# Questioning an Antibody Interface on a Trm112 Family Protein

Our target is a bacterial Trm112 family protein, and the chain shown may be only one domain of it. The binder is an antibody Fv, with a heavy chain (HC) and a light chain (LC). Residues are numbered sequentially along each chain.

Target sequence: MALQPWFAQLLVCPESKKPLIYFRDENFLFCPDSKLKYRIEDDIPVLLVDEAERLSDERVAELLAAAREQGLVS

Starting binder sequence: VH: EVQLQQSGAELVRAGSSVKMSCKASGYTFTDYLINWVKQRPGQGLEWIGYIFPLQDVAKYNEKFKGKTTLTVDKSSSTAYMQLRSLTSEDSAVYFCARNLTRYGTAAFAYWGQGTTLTVSS VL: DISMTQGTSSLSARLGDRVTISCRASQDISNYLNWYQQKPDGTVSLLIYYANKLRSGVPSRFSGSGSGTDYSLTISTLEQEDIATYFCQQTNSPPFTFGGGTKLEIK

Predicted complex (target, then binder):
Amino acid sequence: MALQPWFAQLLVCPESKKPLIYFRDENFLFCPDSKLKYRIEDDIPVLLVDEAERLSDERVAELLAAAREQGLVS
Amino acid sequence: EVQLQQSGAELVRAGSSVKMSCKASGYTFTDYLINWVKQRPGQGLEWIGYIFPLQDVAKYNEKFKGKTTLTVDKSSSTAYMQLRSLTSEDSAVYFCARNLTRYGTAAFAYWGQGTTLTVSS
Amino acid sequence: DISMTQGTSSLSARLGDRVTISCRASQDISNYLNWYQQKPDGTVSLLIYYANKLRSGVPSRFSGSGSGTDYSLTISTLEQEDIATYFCQQTNSPPFTFGGGTKLEIK
Repeated sequence: MALQPWFAQLLVCPESKKPLIYFRDENFLFCPDSKLKYRIEDDIPVLLVDEAERLSDERVAELLAAAREQGLVS
Repeated sequence: EVQLQQSGAELVRAGSSVKMSCKASGYTFTDYLINWVKQRPGQGLEWIGYIFPLQDVAKYNEKFKGKTTLTVDKSSSTAYMQLRSLTSEDSAVYFCARNLTRYGTAAFAYWGQGTTLTVSS
Repeated sequence: DISMTQGTSSLSARLGDRVTISCRASQDISNYLNWYQQKPDGTVSLLIYYANKLRSGVPSRFSGSGSGTDYSLTISTLEQEDIATYFCQQTNSPPFTFGGGTKLEIK
């Protein structure tokens, strides 16, 4: 089950303390500042830095472009 | 099991502030939103806002922005609501309530007993 | 803001009656609709969430139905303990608004 938009909007990165970007169709949370991807297991965000996937600069750029294309960032 | 114990009734003067509490027990406090609800007789129920203790993030009904501040103390598993610049319109019963699930639906599954606030001139 | 309208502010019914309480949203709320019971002593309990899901421990005589903007709470066989005020609430988007309530009384 996908997160409701109003709930996803309140989630912040535990490392950077900045808002997370929610990719609804792929069902994960992304922090561009810390370069971290957080998974969602059984509708529960796993907001733990040591369990997050650390992303390359190239992957961060790809996700930022996708977020702009989908209207997830201003 | 899950319990929300609210602070006692308050009688306060118009123009002052009040801070009421909602102590949670029986679950992991940081995992669930705490909502606050106002009830005046004949006016029904109004949602004031929520606070997410894990993220220390609050969201307010625009009607109550400027009137209210929601905070938490994680060490005591207690949520607080402060109301400022009190008027007779603020006289009501105030409830805290916890969501049913950690994520997904915002159904208010557990309610405190309510705190009655009376504002005198 | 999404406004919630309950069709009647009070209802009188007899023990054993089938009772239906209506609730209408000012726009589609995608089944993010909850029903609460407030007893005369002020105690509030969740009965139904997501339009038709019965909260664990709630008697099966309670049921929810509807979709889009129109929703209903049904008590199949009214019992003495069901004397209360019933509120609908949408949680599709903040602010999470409530209906005005329907007070249920015994004839």

The site is mostly greasy. Trp6, Phe7, Leu10, Leu11 and Val12 form one stretch, and Asp43, Ile44 and Pro45 form another, with Asp43 adding negative charge. In the starting model, both chains meet target Trp6, while HC Arg102 and HC Tyr103 cover the second stretch.

Everything said here about structure and binding is computed, not measured at the bench. Each candidate is compared with the parent sequence, meaning the best design so far. Let us take the candidates in order.

## 1. HC Q55I/LC Y32S

Q: In the parent sequence, the side chain of HC Gln55 hydrogen-bonds to the backbone of target Val12 and rests against that residue. LC Tyr32 touches target Gln4. One mutation puts a greasy Ile at HC 55, the other a small Ser at LC 32. Is the Q55I/Y32S variant going to bind the target worse?

A: Yes, worse, by prediction, so the parent sequence stays. The model gives no placement of either new side chain that we can trust. A likely factor is that Ile cannot make the hydrogen bond Gln makes, but the two mutations come together and their shares cannot be separated.

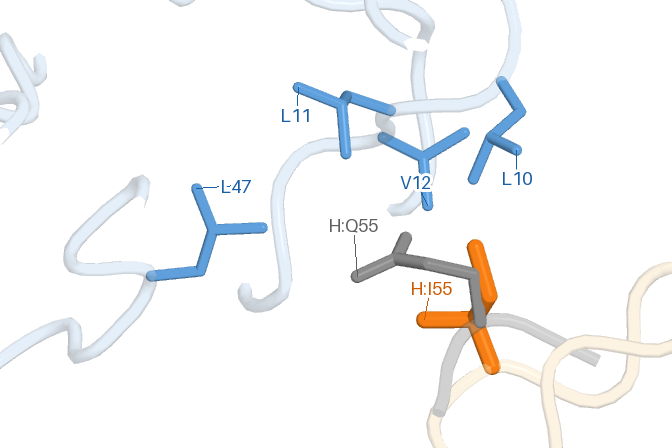
Close-up of HC Q55I with target residues Leu10, Leu11, Val12 and Leu47; the old side chain is gray, the new one orange and the target's residues blue. In every panel, a dashed line is a polar contact in that particular model; a bond that most other predictions lack is treated as absent in the text.

## 2. HC Y103L/LC F96K

Q: HC Tyr103 lies against target Phe7, Asp43, Ile44 and Pro45, and LC Phe96 against target Trp6. The mutations bring in Leu and Lys. Would the Y103L/F96K variant bind the target better or worse than the parent sequence?

A: Worse than the parent sequence, the prediction says, and neither mutation is kept. The new contacts cannot be read reliably. Perhaps a charged Lys suits the aromatic Trp6 less well than Phe does, though this pair cannot tell us which mutation matters.

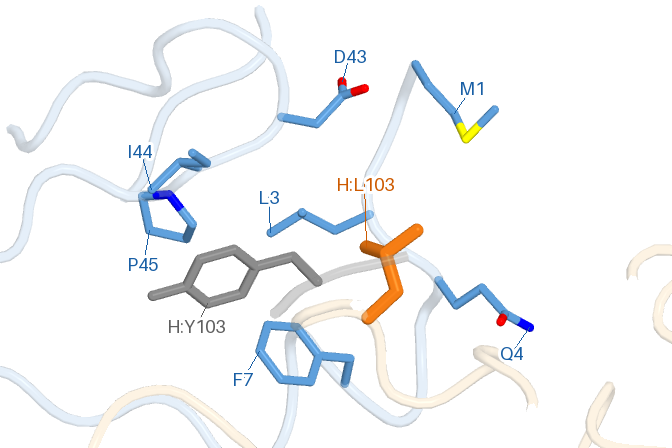
Close-up of HC Y103L, the variant laid onto the earlier design's pose, with target residues Met1, Leu3, Gln4, Phe7, Asp43, Ile44 and Pro45.

## 3. HC R102F

Q: HC Arg102 rests against target Ile44. Phe is aromatic and uncharged. Could R102F cost the binder some of its grip on the target?

A: No, the predicted grip stays about as before, and the parent sequence is unchanged. Phe102 meets Ile44 and also Pro45, while the backbone of LC Thr91 gains a hydrogen bond to Trp6. Our inference is that a greasy ring can stand in for Arg against these nonpolar residues, without a clear gain.

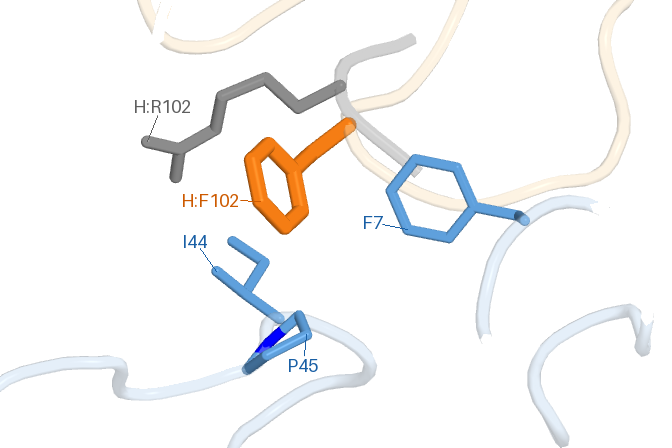
Close-up of HC R102F with target residues Phe7, Ile44 and Pro45.

## 4. LC Y32K

Q: Here is LC Tyr32 again, the residue touching target Gln4, now mutated alone to a long, positively charged Lys. Is the Y32K variant going to bind the target worse?

A: Yes, worse, according to the prediction, and Tyr32 remains. Where Lys32 goes is not reliably modelled. Losing the aromatic ring may be part of the reason, since the Ser variant, which also lacks it, ranks worse too, though in company with another mutation.

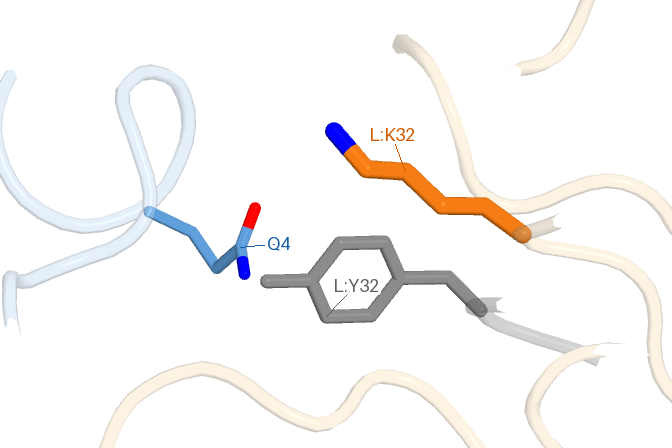
Close-up of LC Y32K with target residue Gln4.

## 5. HC Y50A

Q: HC Tyr50 lies against target Trp6 and Leu10. Ala removes nearly all of that side chain. Would the Y50A variant bind the target better or worse than the parent sequence?

A: Better than the parent sequence, as predicted, so Y50A is carried forward. Ala50 itself has no lasting contact with the target. Its neighbors shift instead: HC Leu33 now also meets Phe7 and HC Val57 meets Leu10, while HC Phe52 lets go of Leu10. The smaller residue probably leaves room for this resettling.

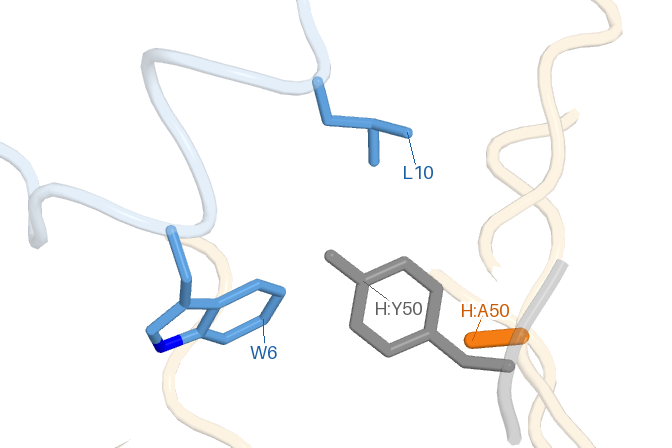
Close-up of HC Y50A with target residues Trp6 and Leu10.

## 6. HC L33H/HC F52P

Q: In the new parent sequence, HC Leu33 touches target Trp6 and Phe7, and HC Phe52 touches target Leu11. The mutations are to His and Pro. Could L33H/F52P cost the binder some of its grip on the target?

A: Yes, the predicted grip loosens by a large margin, and neither mutation is kept. The model is too unsure to show replacement contacts. Both mutations take bulky greasy side chains away from greasy target residues, which may explain the drop, but we cannot divide the blame.

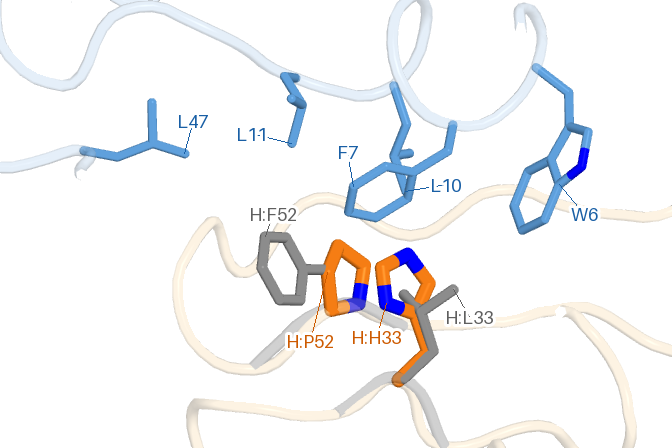
Close-up of HC L33H/F52P, the variant laid onto the earlier design's pose, with target residues Trp6, Phe7, Leu10, Leu11 and Leu47.

## 7. HC R102W/HC Y103F

Q: HC Arg102 rests against target Ile44, and HC Tyr103 now against Asp43 and Ile44. Trp and Phe would make this pair wholly aromatic. Is the R102W/Y103F variant going to bind the target worse?

A: Yes, worse, in the prediction, and both old residues stay. Trp102 only grazes Asp43, and Phe103 only grazes Met1, Ala2 and Asp43. HC Lys59 gains contact with Leu10. The likely reason is the lost contact with Ile44, without saying which mutation causes it.

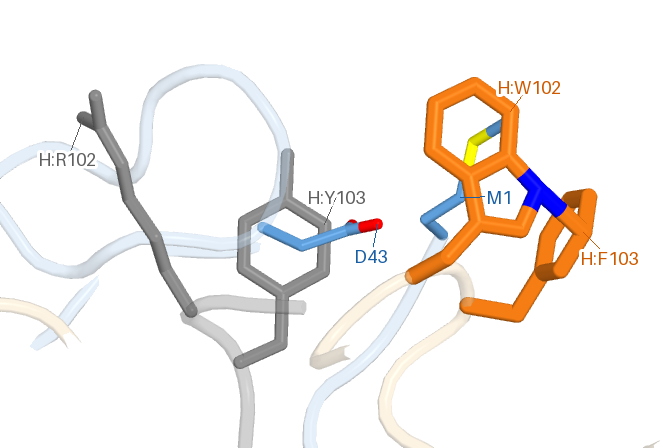
Close-up of HC R102W/Y103F, the old binder laid onto the new pose, with target residues Met1 and Asp43.

## 8. HC Y103T

Q: HC Tyr103, touching target Asp43 and Ile44, is now mutated alone to Thr, which is smaller but still polar. Would the Y103T variant bind the target better or worse than the parent sequence?

A: Neither; the prediction puts them about level, and Tyr103 stays. Thr103 meets Phe7, and its side chain hydrogen-bonds to the backbone of Asp43. HC Val57 loses its touch on Val12. The new hydrogen bond plausibly makes up for the smaller surface.

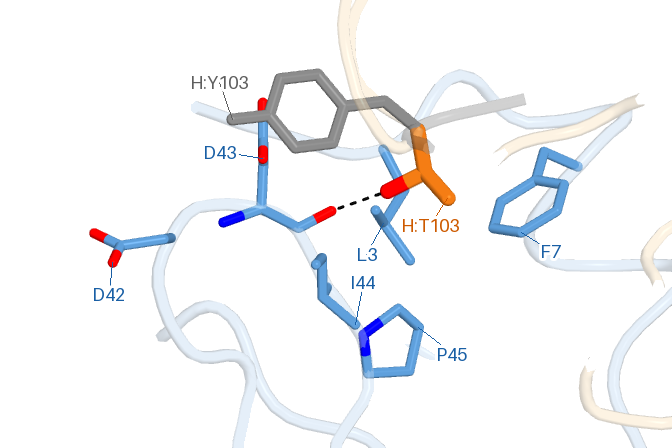
Close-up of HC Y103T with target residues Leu3, Phe7, Asp42, Asp43, Ile44 and Pro45.

## 9. LC F96W

Q: LC Phe96 lies against target Trp6. Trp is also aromatic, but larger. Could F96W cost the binder some of its grip on the target?

A: Yes, the predicted grip loosens greatly, and Phe96 stays. No dependable position emerges for Trp96. Since the aromatic, greasy character is preserved, the extra size is the natural suspect.

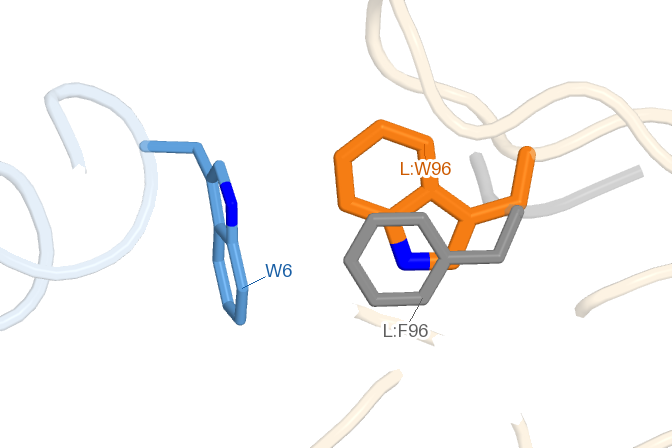
Close-up of LC F96W with target residue Trp6.

## 10. HC F52Q

Q: HC Phe52 rests against target Leu11. Gln is polar and can hydrogen-bond. Is the F52Q variant going to bind the target worse?

A: No, about equally, by prediction, and the parent sequence keeps Phe52. The Gln52 side chain hydrogen-bonds to the backbone of Leu10. HC Leu33 now reaches Leu10, and HC Lys59 touches Leu10 and hydrogen-bonds to Gln9. These polar gains may balance the lost greasy contact.

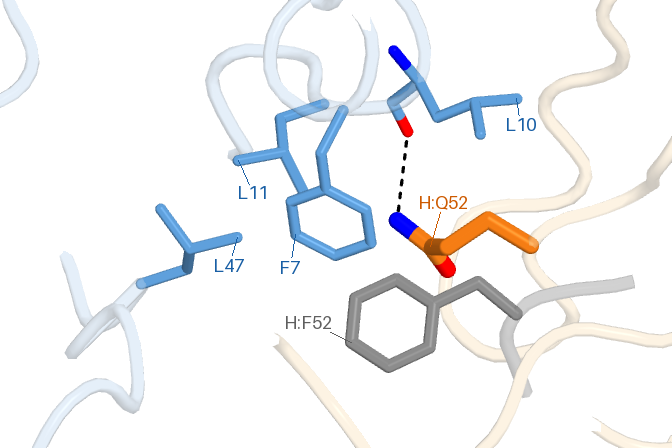
Close-up of HC F52Q with target residues Phe7, Leu10, Leu11 and Leu47.

## 11. HC Y103D

Q: Back to HC Tyr103, beside target Asp43 and Ile44. Asp is small and negatively charged, and the target has its own acids nearby. Would the Y103D variant bind the target better or worse than the parent sequence?

A: Better than the parent sequence, and by a wide predicted margin, so Y103D is carried forward. Asp103 touches Leu3 and Asp43, and a backbone-to-backbone hydrogen bond joins it to Gln4. The HC Arg102 side chain now hydrogen-bonds to the backbone of Asp42, and HC Lys59 reaches Trp6. There are losses too: HC Val57 leaves Val12, HC Ala106 leaves Trp6 and LC Tyr32 leaves Gln4. The new hydrogen bonds may help, but the contacts do not fully explain so large a gain, especially with like charges close together at Asp43.

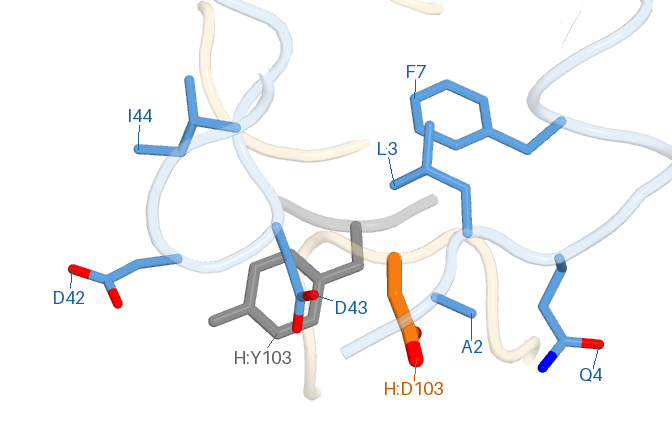
Close-up of HC Y103D with target residues Ala2, Leu3, Gln4, Phe7, Asp42, Asp43 and Ile44.

## 12. LC F96Y

Q: LC Phe96 still lies against target Trp6. Tyr is nearly the same residue plus a hydroxyl group. Could F96Y cost the binder some of its grip on the target?

A: Yes, the grip loosens, and the predicted loss is large. Phe96 stays. Tyr96 has only marginal contact with Trp6. We infer that even one added polar group is poorly tolerated here.

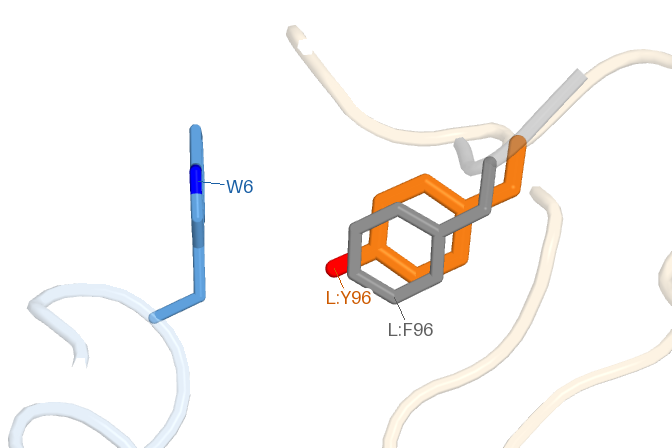
Close-up of LC F96Y with target residue Trp6.

## 13. HC D31N/HC R102K

Q: HC Asp31 just brushes target Ile44. The HC Arg102 side chain hydrogen-bonds to the backbone of target Asp42 and touches Asp42 and Ile44. Asn removes a negative charge, while Lys keeps a positive one. Is the D31N/R102K variant going to bind the target worse?

A: No, better, the prediction says, and both mutations are carried forward. Asn31 rests properly against Ile44. Lys102 keeps the earlier contacts and adds a salt bridge with Asp42. Opposite charges attract, so that bridge is a reasonable explanation, but the mutations are never tested apart.

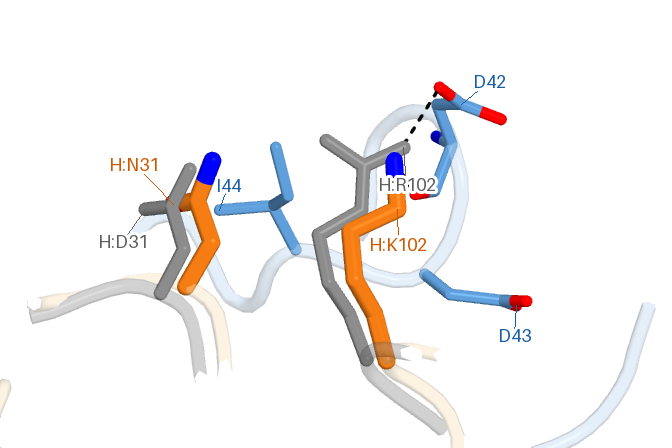
Close-up of HC D31N/R102K with target residues Asp42, Asp43 and Ile44.

## 14. HC D103Y

Q: What if Tyr returns at HC 103? In the current parent sequence, Asp103 touches target Leu3 and Asp43 and shares a backbone-to-backbone hydrogen bond with Gln4, despite the like charge of Asp43. Would the D103Y variant bind the target better or worse than the parent sequence?

A: Worse than the parent sequence, and far worse by prediction, so Asp103 stays. Tyr103 goes back to Asp43 and Ile44. HC Ala106 regains Trp6, LC Tyr32 regains Gln4, and the backbone of LC Thr91 hydrogen-bonds to Gln4. However, HC Asn31 loses Ile44, HC Lys59 loses Trp6 and HC Lys102 loses its hydrogen bond to Asp42. Those losses probably outweigh the gains.

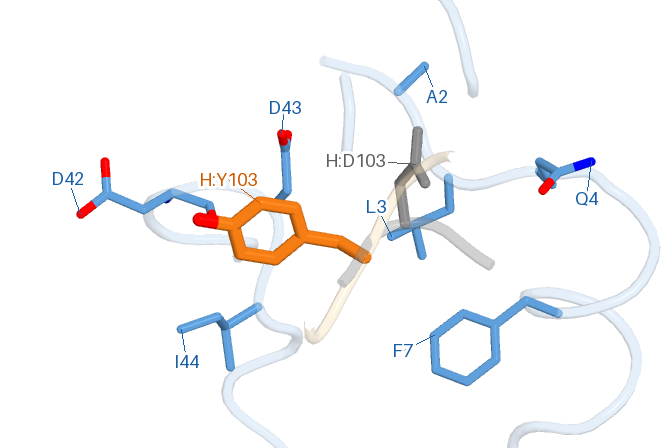
Close-up of HC D103Y with target residues Ala2, Leu3, Gln4, Phe7, Asp42, Asp43 and Ile44.

## 15. HC Q55N

Q: The HC Gln55 side chain hydrogen-bonds to the backbone of target Val12 and touches Val12 and Leu47. Asn carries the same amide on a shorter side chain. Could Q55N cost the binder some of its grip on the target?

A: Yes, the predicted grip loosens badly, and Gln55 stays. Asn55 still touches Val12, but its hydrogen bond moves to the backbone of Leu10 and Leu47 is lost. Elsewhere, Leu33 gains Leu10, Ala106 gains Trp6 and LC Tyr32 gains Gln4, while Asn31, Lys59 and Lys102 lose the same contacts as in the previous candidate. The shorter reach is the likely culprit.

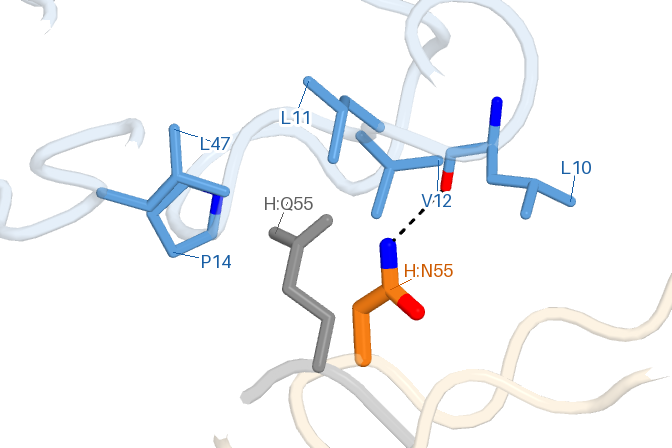
Close-up of HC Q55N with target residues Leu10, Leu11, Val12, Pro14 and Leu47.

## 16. HC L33I/HC T105P

Q: HC Leu33 lies against target Trp6 and Phe7, and HC Thr105 has a fleeting contact with Gln4. Ile has Leu's size but a different shape, and Pro is more rigid than Thr. Is the L33I/T105P variant going to bind the target worse?

A: Yes, far worse in the prediction, and neither mutation is kept. No reliable new contacts can be described. The rigid Pro may disturb its loop, but Ile could equally be at fault.

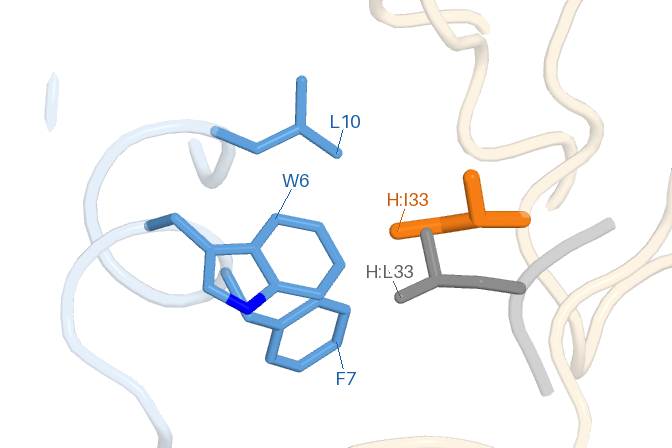
Close-up of HC L33I with target residues Trp6, Phe7 and Leu10.

## 17. LC F96R

Q: LC Phe96 again, against target Trp6, this time facing a long, positively charged replacement. Would the F96R variant bind the target better or worse than the parent sequence?

A: Worse than the parent sequence, with a large predicted drop, so Phe96 stays. Arg96 cannot be placed with confidence. Its charge and length both seem ill suited to a spot that Phe fills.

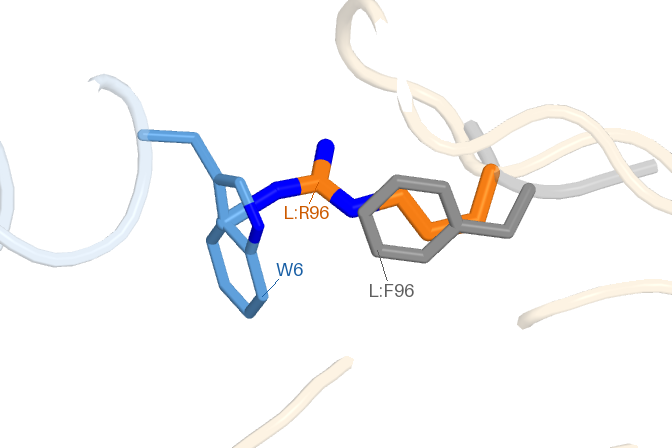
Close-up of LC F96R with target residue Trp6.

## 18. HC F52N/LC P94K

Q: HC Phe52 now touches target Phe7, Leu11 and Pro45, and LC Pro94 touches Trp6. Asn is polar and Lys is charged. Could F52N/P94K cost the binder some of its grip on the target?

A: Yes, the predicted grip loosens severely, and both old residues stay. The new side chains have no trustworthy placement. Polar groups replacing greasy ones may be the cause, though the two positions cannot be judged separately.

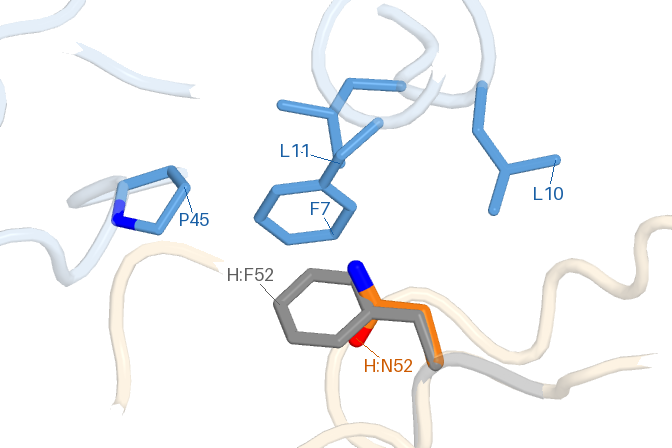
Close-up of HC F52N, the variant laid onto the earlier design's pose, with target residues Phe7, Leu10, Leu11 and Pro45.

## The design that remains

The overall best is the starting binder with four HC mutations, D31N/Y50A/R102K/Y103D, and an unchanged LC. It is predicted to bind far better than the start.

Final binder sequence: VH: EVQLQQSGAELVRAGSSVKMSCKASGYTFTNYLINWVKQRPGQGLEWIGAIFPLQDVAKYNEKFKGKTTLTVDKSSSTAYMQLRSLTSEDSAVYFCARNLTKDGTAAFAYWGQGTTLTVSS VL: DISMTQGTSSLSARLGDRVTISCRASQDISNYLNWYQQKPDGTVSLLIYYANKLRSGVPSRFSGSGSGTDYSLTISTLEQEDIATYFCQQTNSPPFTFGGGTKLEIK

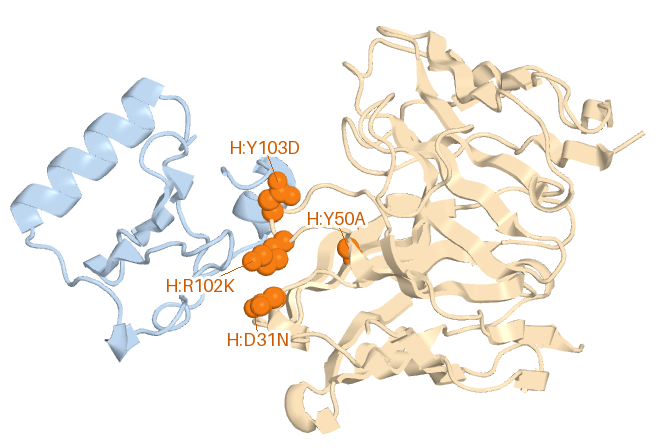
The whole final complex, target pale blue and binder pale orange, with the side chains that differ from the start as orange spheres.

## What does this target want from a binder?

The predictions favor a greasy center with polar contacts around it. At target Trp6, the clearest demand is Phe at LC 96: Trp, Tyr and Arg each fail alone, so extra size, polarity and charge are all best avoided. HC Leu33 and LC Pro94 also serve this greasy area, but their replacements are tested only in pairs. HC Phe52 suits Phe7, Leu11 and Pro45. Gln there does about as well in an earlier parent sequence, while Pro and Asn appear only in losing pairs.

At Val12, the predictions favor Gln at HC 55, with both its amide and its length. At HC 50, small Ala beats bulky Tyr, even though it touches nothing steadily itself.

Near Asp42 and Asp43, Lys at HC 102 fits the target's negative charge, with Asn at HC 31 beside it, but their gain is shared. Asp at HC 103 is favored both when it replaces Tyr and when Tyr replaces it, while Thr only matches Tyr. As that Asp sits near a like charge, it is a lesson about this position, not a reason to add acids elsewhere.